# Designing a nanobody against a RelE family toxin

The target is a type II toxin-antitoxin system RelE family toxin from an unclassified Microbacterium.

Target sequence: MNWVTSFADSAWRDFDGLPPKIAQAIVEFTVHTLPENPLRMSKPLLEDFEGLQSARRGDYRVLFYLEEPNQLIVVRARHRRDAYRPPAPGMN

Starting nanobody, numbered sequentially along the chain: QVQLQESGGGLVQAGGSLRLSCAASGTISSIYLWGWYRQAPGKERELVASIFSSGRTYYADSVKGRFTISRDNAKNTVYLQMNSLKPEDTAVYYCAVYAYLPGSSSSLYHYWGQGTQVTVSS

Structure prediction before any mutation:
């Protein structure tokens, strides 16, 4: 399965708040590493965040979902202290 | 799709300066992130500097204060001004981009240039 990464508007807004080194690292992770096996590299979220996966990159969390046939859609990229703050990012 | 053409490499003495350019052409919706990478023989490729569409920049510690990344959006071109060059800066320098293509604005694609040699003699 060759997942192709895209970024929702909510993820773009999150990137504006990240240090540039971190933003660079997360882009590289989500484009090159995460798509290799996204479900193995993440955990499913529950309750208000149900339907999203969370992958760890250092102190940061990347929230995404998979959309068939091959889309990996990043919806949030934040420090762990803010990553699960309501409201959950929308899917679509 | 997207082609990247680097230029500006060459041989320079330690303490000298070079300016690298990378022009992007082809069918591009927008470029989100420009990067300059380098790879010396026998070493891993490393990110040197990058510039986001917002204008924010990143520099590797080894080049901070000596290198400056900039861009000209009208020309779809990114530059790397390299000052106070050291023999340790000798490497092939690669331009890379993360870009959206027309009709797929929700997907980022990563493209590499062919590289340009920079040699700094002592």
């Amino acid at each position: 399965m060759n997942w192709v990464t895209s970024f929702a508007d909510s993820a773009w807004r999150d990137f504006d708040g990240l240090p540039p080194k971190i933003a660079q690292a997360i882009v590289e992770f989500t484009v090159h590493t995460l798509p290799e096996n996204p479900l193995r590299m993440s955990k499913p979220l529950l309750e208000d965040f149900e339907g999203l996966q969370s992958a760890r990159r250092g102190d940061y969390r990347v929230l995404f979902y998979l959309e068939e046939p091959n889309q990996l859609i990043v919806v949030r990229a934040r420090h762990r202290r803010d990553a699960y703050r309501p409201p959950a990012p929308g899917m679509n | 799709q997207v082609q990247l053409q680097e230029s500006g490499g060459g041989l320079v003495q330690a303490g000298g300066s070079l300016r690298l350019s990378c022009a992007a052409s082809g069918t591009i919706s927008s470029i989100y992130l420009w990067g300059w990478y380098r790879q010396a023989p026998g070493k891993e490729r490393e990110l040197v500097a990058s510039i986001f569409s917002s204008g924010r920049t990143y520099y590797a510690d080894s080049v901070k204060g000596r290198f400056t990344i900039s861009r000209d959006n009208a020309k779809n071109t990114v530059y790397l001004q390299m000052n106070s060059l050291k023999p340790e800066d000798t490497a092939v320098y690669y331009c890379a981009v993360y870009a959206y293509l027309p009709g797929s604005s929700s997907s980022l694609y990563h493209y590499w240039g062919q590289g340009t040699q920079v040699t700094v003699s002592s």

Every structure and binding outcome here comes from computation, and none has been measured.

1. What happens with R to L at position 56? In the nanobody's CDR2, R56 hydrogen bonds to the backbone of target F15, D16 and L18 and rests against P20. The substitution performs about as well as the starting design in silico, so the start remains the incumbent. Leucine keeps only the P20 contact, which suggests that those hydrogen bonds add little net benefit.

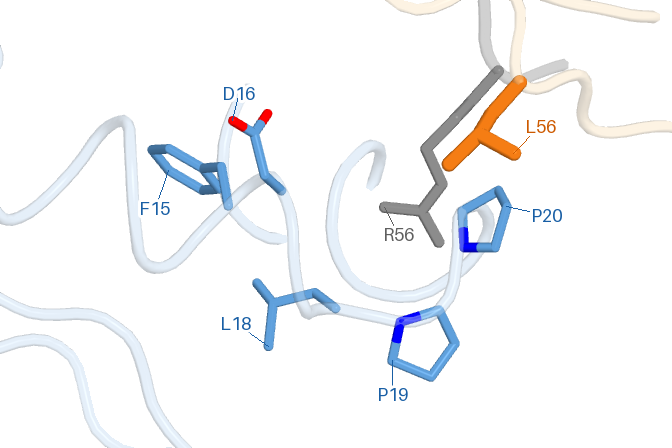
R to L at position 56 near target F15, D16, L18 and P20, with the old side chain gray, the new one orange and target residues blue. Dashes in these pictures mark polar contacts in a single prediction; the text goes by what most predictions agree on, which may be fewer bonds.

2. How does L to V at position 108 fare? This CDR3 leucine pairs backbone to backbone with target T5 and lies against F7 and W12. The change is computed to be neutral and is not kept. Valine preserves the pairing and the F7 contact but no longer reaches W12, while binder L33 gains contact with target V27 and binder S107 hydrogen bonds to target Q71. A shorter hydrophobic side chain seems adequate here.

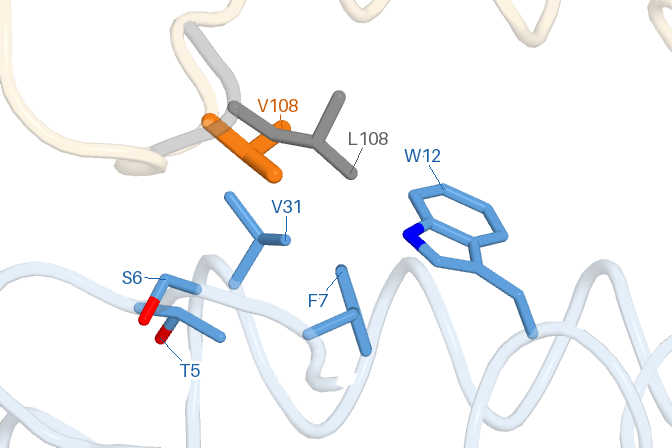
L to V at position 108, with target T5, F7 and W12.

3. What about F to L at position 52? The ring of this CDR2 residue sits against P20, A23 and Q24 on a target helix. The variant underperforms badly in silico. It cannot be placed reliably on the target, so its contacts are unknown. Leucine is still hydrophobic, so the site may depend on the ring's flat shape.

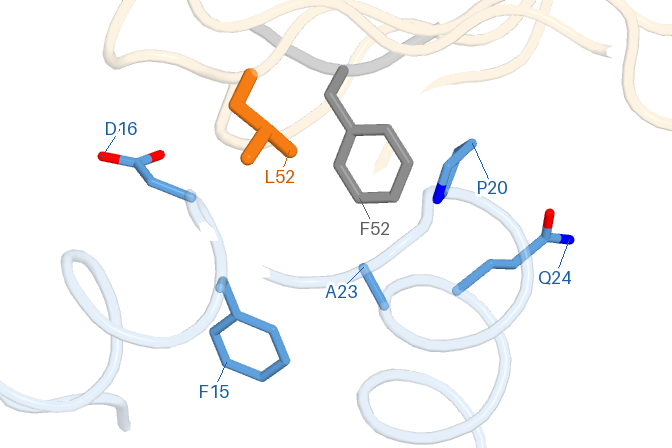
F to L at position 52, with target P20, A23 and Q24.

4. What comes of L to E at position 33, Y to R at position 98 and Y to A at position 109? L33 in CDR1 touches target Q24. In CDR3, Y98 covers target V27, V31 and H32 and hydrogen bonds to H32, while Y109 grazes V4. The combination is computed to be strongly unfavorable, with no dependable binding arrangement. Placing charges beside the target's valines could be costly, but no single substitution can be blamed.

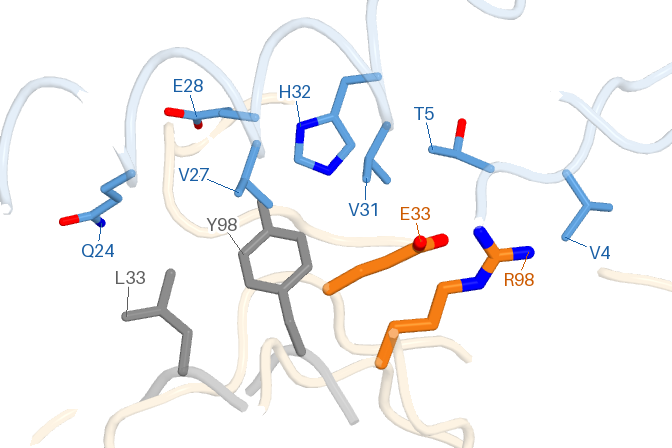
Y to R at position 98 and L to E at position 33, with target Q24, V27, V31 and H32.

5. What does L to A at position 33 do by itself? This step shortens the CDR1 side chain that meets target Q24. It underperforms the incumbent by a wide margin in silico, and the model no longer settles on a complex. Leucine's bulk probably fills space against the helix or supports neighboring binder loops, which alanine's methyl group could not do.

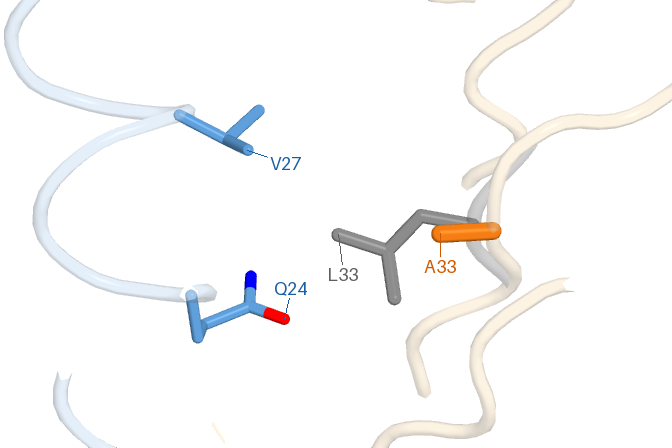
L to A at position 33, overlaid on the incumbent's pose, with target Q24 and V27.

6. How does F to P at position 52 compare? The phenylalanine being replaced spans target P20, A23 and Q24. Proline is computed to be very unfavorable and leaves the docking uncertain. Like leucine, it lacks the aromatic face, and its constrained backbone may also distort CDR2.

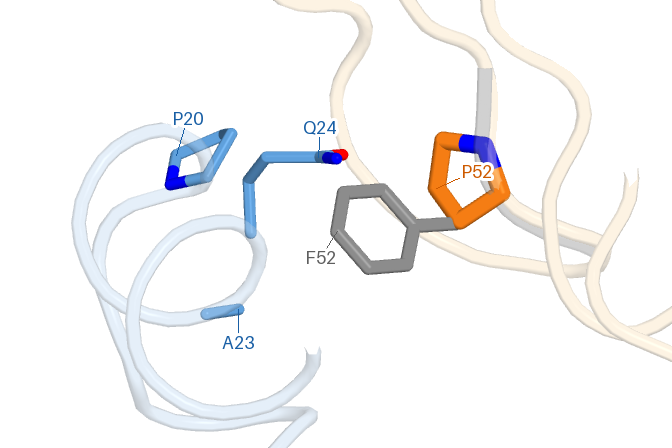
F to P at position 52, overlaid on the incumbent's pose, with target P20, A23 and Q24.

7. What follows from S to D at position 50, Y to P at position 98 and Y to V at position 100? S50 in CDR2 hydrogen bonds to target Q24, Y98 covers V27, V31 and H32, and Y100 in CDR3 both leans on and hydrogen bonds to W12. In silico, the trio underperforms severely, and no trustworthy complex emerges. The lost aromatic surface, the new charge or the proline's rigidity could each contribute.

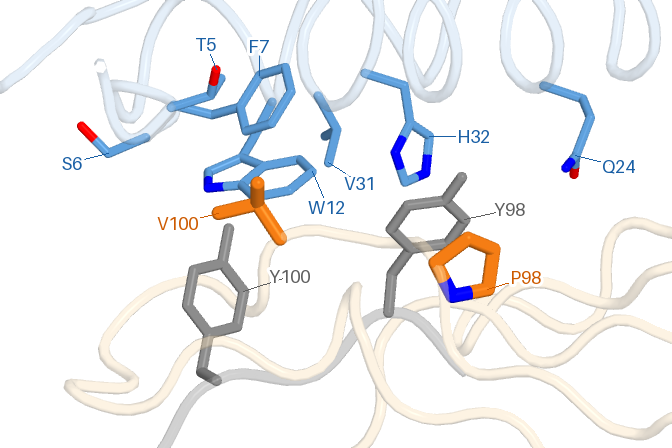
Y to P at position 98 and Y to V at position 100, overlaid on the incumbent's pose, with target W12, V31 and H32.

8. What is the effect of R to E at position 56, Y to T at position 98 and L to T at position 108? R56 bonds to the target backbone around D16, Y98 lies on the helix from V27 to H32, and L108 meets T5, F7 and W12. This set is computed to be unfavorable, and its placement is unresolved. The threonines offer less nonpolar surface, and glutamate might repel target D16, though these effects cannot be separated.

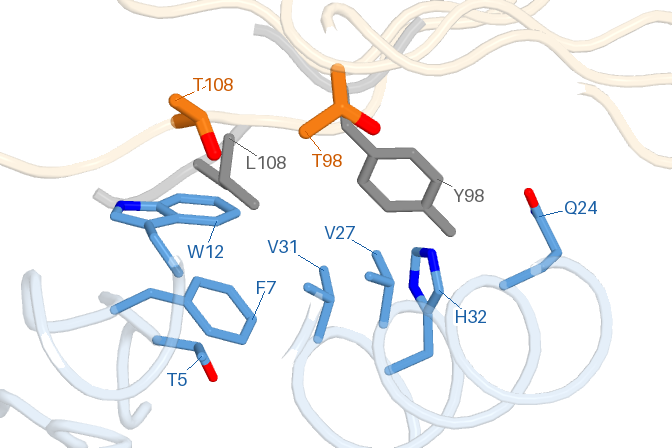
L to T at position 108 and Y to T at position 98, overlaid on the incumbent's pose, with target F7, W12, V31 and H32.

9. Where do F to Y at position 52, R to I at position 56 and Y to V at position 100 lead? F52 and R56 both touch target P20, with R56 also bonding to the nearby backbone, and Y100 engages W12. The result heavily underperforms in silico and has no credible docked structure. Leucine was tolerated at 56, so suspicion falls more on the added hydroxyl at 52 or the lost ring at 100, but none of these substitutions is isolated.

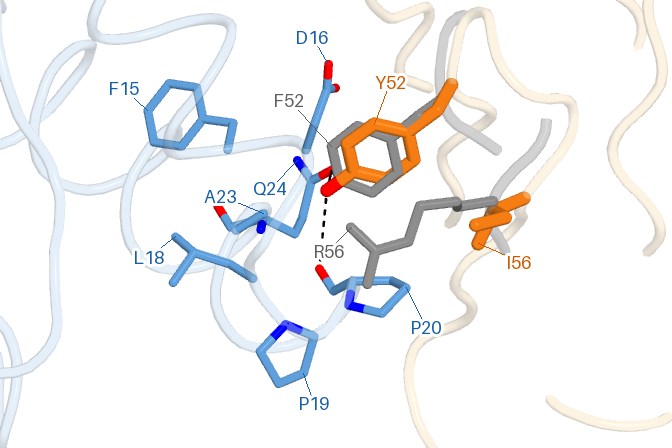
R to I at position 56 and F to Y at position 52, with target D16, P20, A23 and Q24.

10. What does F to W at position 52 bring? A larger ring system replaces the one against target P20, A23 and Q24. Tryptophan is computed to be unfavorable, and its position on the target is uncertain. Taken with leucine and proline, this suggests a site fitted to phenylalanine's size and shape, where aromaticity alone is not enough.

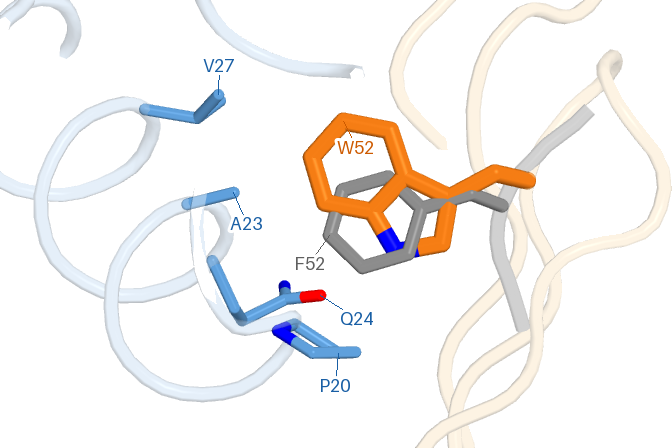
F to W at position 52, with target P20, A23, Q24 and V27.

11. How does H to F at position 110 play out? This CDR3 histidine lies against target H32 and hydrogen bonds to it. The variant outperforms the start by a large margin in silico and becomes the incumbent. F110 keeps the H32 contact without the hydrogen bond, perhaps because a nonpolar ring is easier to bury beside H32 and neighboring V31. Binder L33 now reaches target V27 and binder S107 bonds to target Q71, but both also appeared in the neutral step 2, so they are unlikely to explain the gain.

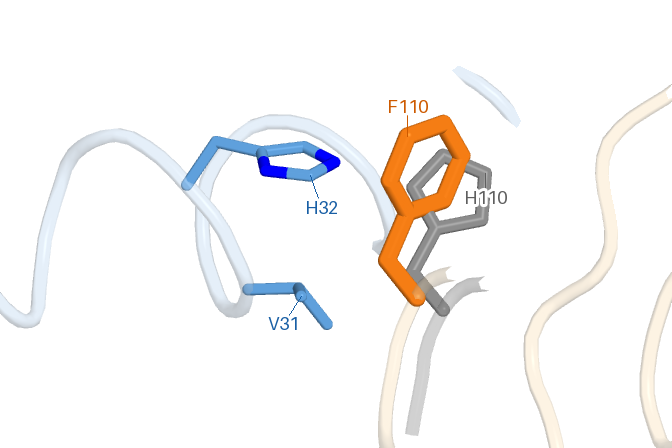
H to F at position 110, with target V31 and H32.

12. What about R to K at position 56? Arginine here touches target P20 and bonds to the backbone of F15, D16 and L18. Lysine is computed to make little difference, and the incumbent stays. It retains the P20 contact and the D16 backbone bond. As with leucine, shedding hydrogen bonds seems to cost little while P20 remains covered.

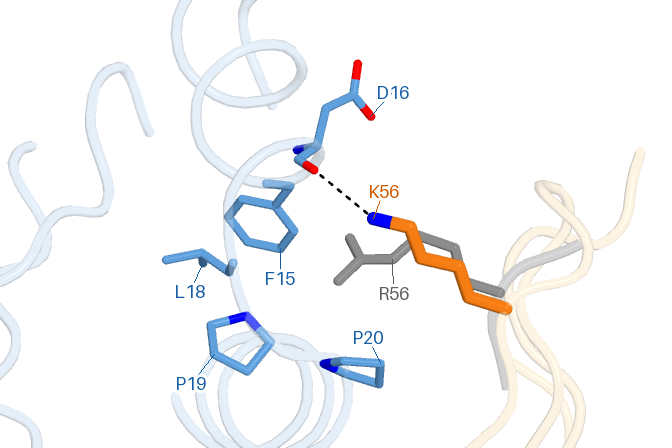
R to K at position 56, with target F15, D16, L18 and P20.

13. What do Y to R at position 98, S to G at position 106 and L to I at position 108 do together? Within CDR3, Y98 covers target V27, V31 and H32, S106 now only skims T5, S6 and F7, and L108 pairs with T5 and touches F7. The variant is computed to be highly unfavorable, without a reliable binding mode. Arginine on a largely nonpolar patch is a plausible cause, although Y98 has changed only alongside other residues.

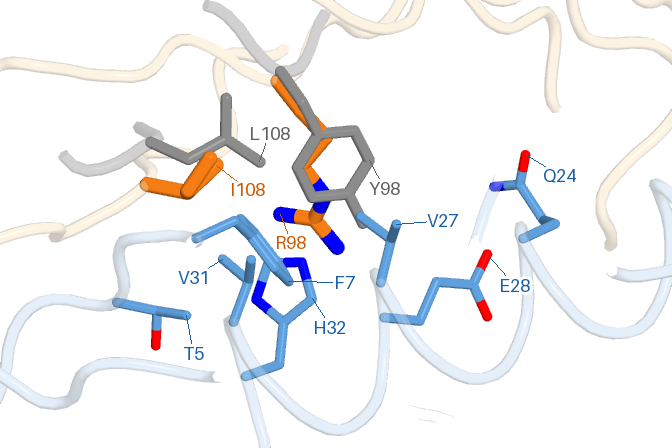
Y to R at position 98 and L to I at position 108, overlaid on the incumbent's pose, with target F7, V27, V31 and H32.

14. What does S to G at position 106 do alone? The serine makes only glancing contact with target T5, S6 and F7. In silico, the variant runs level with the incumbent and is not adopted. Glycine still brushes S6 and F7, so the serine side chain appears dispensable, and its removal alone is unlikely to explain step 13.

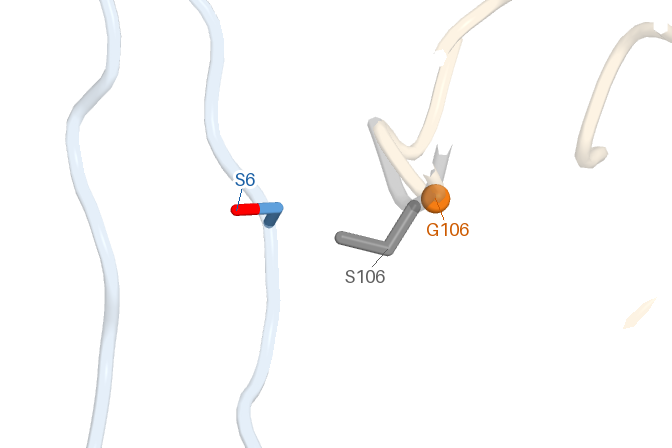
S to G at position 106, with target S6.

15. How do S to N at position 54, Y to F at position 100 and S to G at position 106 fare? S54 in CDR2 has no consistent target contact, Y100 rests on target W12, now without a hydrogen bond, and S106 skims T5 to F7. The combination is computed to be favorable, and all three substitutions pass into the new incumbent. N54 lightly touches target D16, F100 stays on W12, and G106 brushes S6 and F7. Glycine alone was neutral, so the benefit may come from dropping an unused hydroxyl at 100 or from the asparagine, but neither is tested separately.

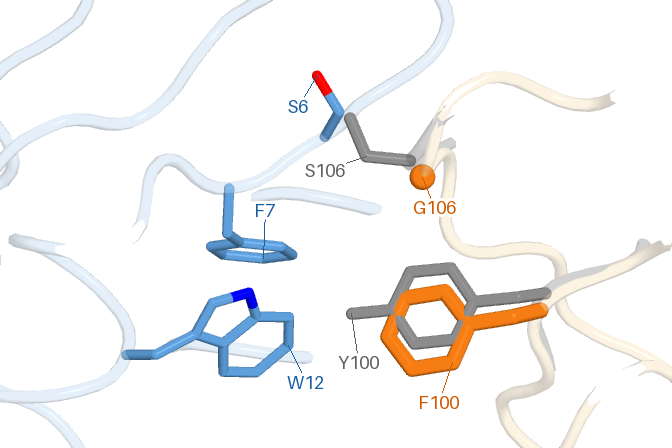
S to G at position 106 and Y to F at position 100, with target S6, F7 and W12.

16. What results from R to K at position 56, S to G at position 105 and S to T at position 107? R56 touches target P20 and bonds to the D16 and L18 backbone. In CDR3, S105 has no steady partner, and S107 grazes target V4, T5, S6 and Q71. The set is computed to be roughly neutral and is not carried forward. K56 keeps P20 and the D16 bond, G105 stays clear of the target, and T107 settles against V4. These positions seem tolerant of conservative changes.

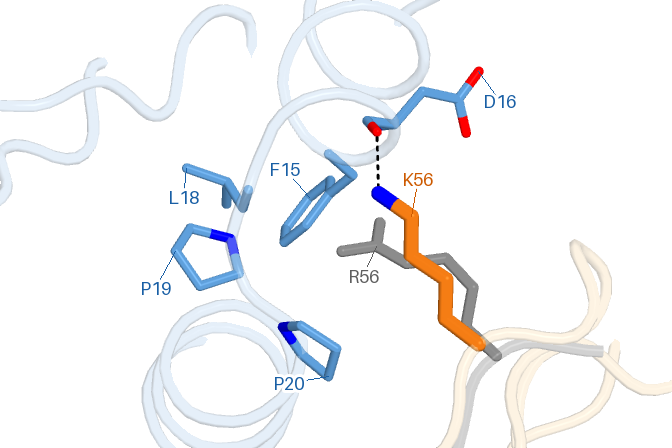
R to K at position 56, with target D16, L18 and P20.

17. What happens with Y to E at position 32, T to W at position 57 and Y to L at position 58? Y32 in CDR1 leans on target W12, while in CDR2, T57 brushes P20 and Y58 lies against P20 and K21. This design underperforms in silico. E32 still meets W12, W57 only grazes P20, and L58 touches K21 and Q24. Elsewhere, binder F52 reaches target F15, and binder G106 and S107 form backbone hydrogen bonds with target F7 and S6, respectively. The added contacts do not explain the decline, which may reflect the loss of the tyrosine rings.

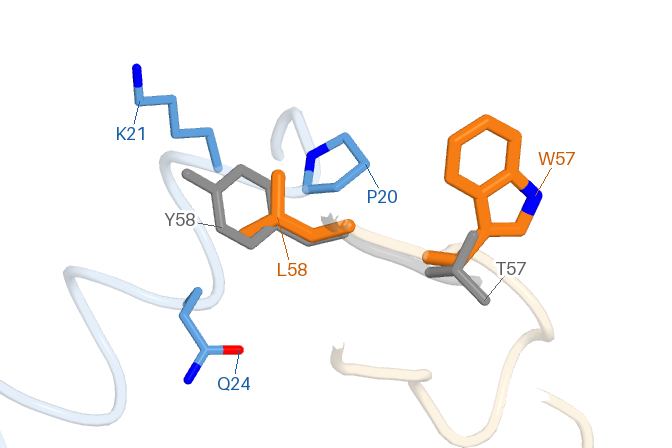
Y to L at position 58 and T to W at position 57, with target P20, K21 and Q24.

18. How does L to T at position 108 behave alone? The leucine pairs with the backbone of target T5 and sits against F7. Threonine is computed to be strongly unfavorable. Both contacts survive, although binder Y98 loses its close fit against target H32. Valine has nearly the same shape and was tolerated in the starting design, so the likely problem is a polar hydroxyl in a hydrophobic spot.

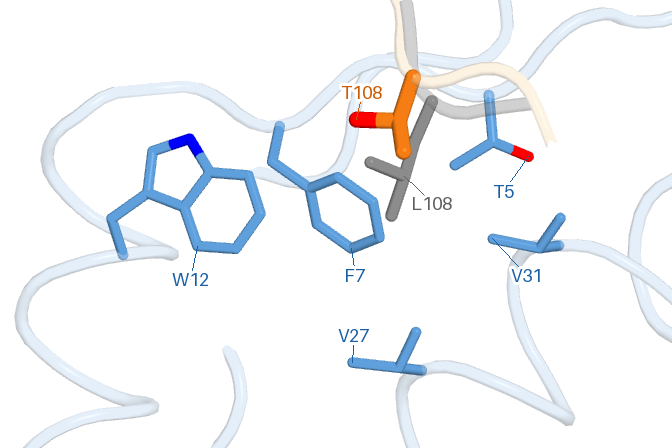
L to T at position 108, with target T5, F7, W12, V27 and V31.

19. What does S to G at position 105 change by itself? This CDR3 serine has no lasting contact with the target. The variant matches the incumbent in silico and does not replace it. Glycine makes no steady contact either, consistent with a position outside the interface.

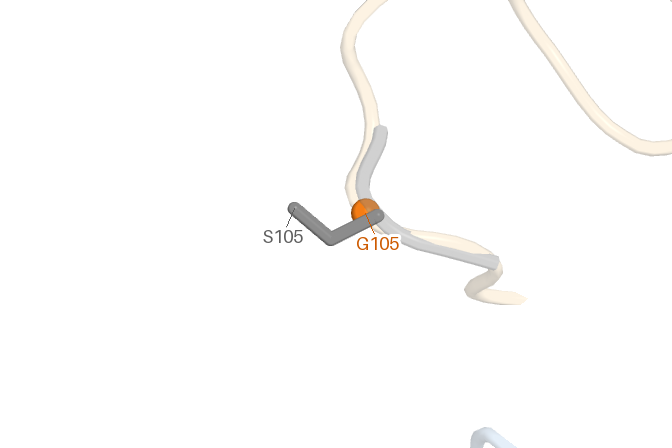
S to G at position 105, with no target residue close enough to be drawn.

The best design overall comes from step 15. It carries S to N at position 54, Y to F at position 100, S to G at position 106 and H to F at position 110. It far outperforms the start in silico, and its interface is predicted with confidence.

Final nanobody: QVQLQESGGGLVQAGGSLRLSCAASGTISSIYLWGWYRQAPGKERELVASIFSNGRTYYADSVKGRFTISRDNAKNTVYLQMNSLKPEDTAVYYCAVYAFLPGSSGSLYFYWGQGTQVTVSS

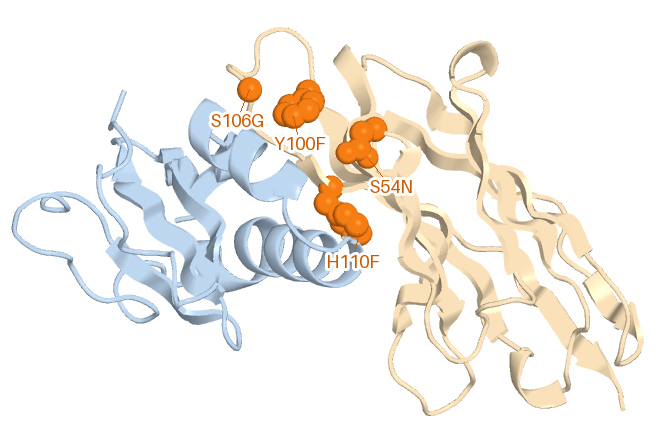
The final complex, with the target pale blue, the binder pale orange and side chains that differ from the start shown as orange spheres.

For this target, the predictions favor well-fitted aromatic and hydrophobic side chains over extra hydrogen bonds. They call for phenylalanine at binder position 52 against target P20, A23 and Q24, leucine's bulk at 33 beside V27, and phenylalanine at 110 against H32. Position 108 needs a nonpolar side chain on target F7 while its backbone pairs with T5. Rings at 98 against V27, V31 and H32, at 32 and 100 against W12, and at 58 against P20 and K21 also look worth keeping, though that evidence comes from combined substitutions. The final model has target Q24 held by binder S50 and framework L47, and target E28 hydrogen bonded to framework Y37, but none of these binder residues is tested alone.

There is predicted room for leucine or lysine at 56 and for glycine at 105 and 106. The changes to avoid are reshaping F52, trimming L33 to alanine and putting a polar group at 108, and probably also replacing the Y98 ring with a charged or small residue.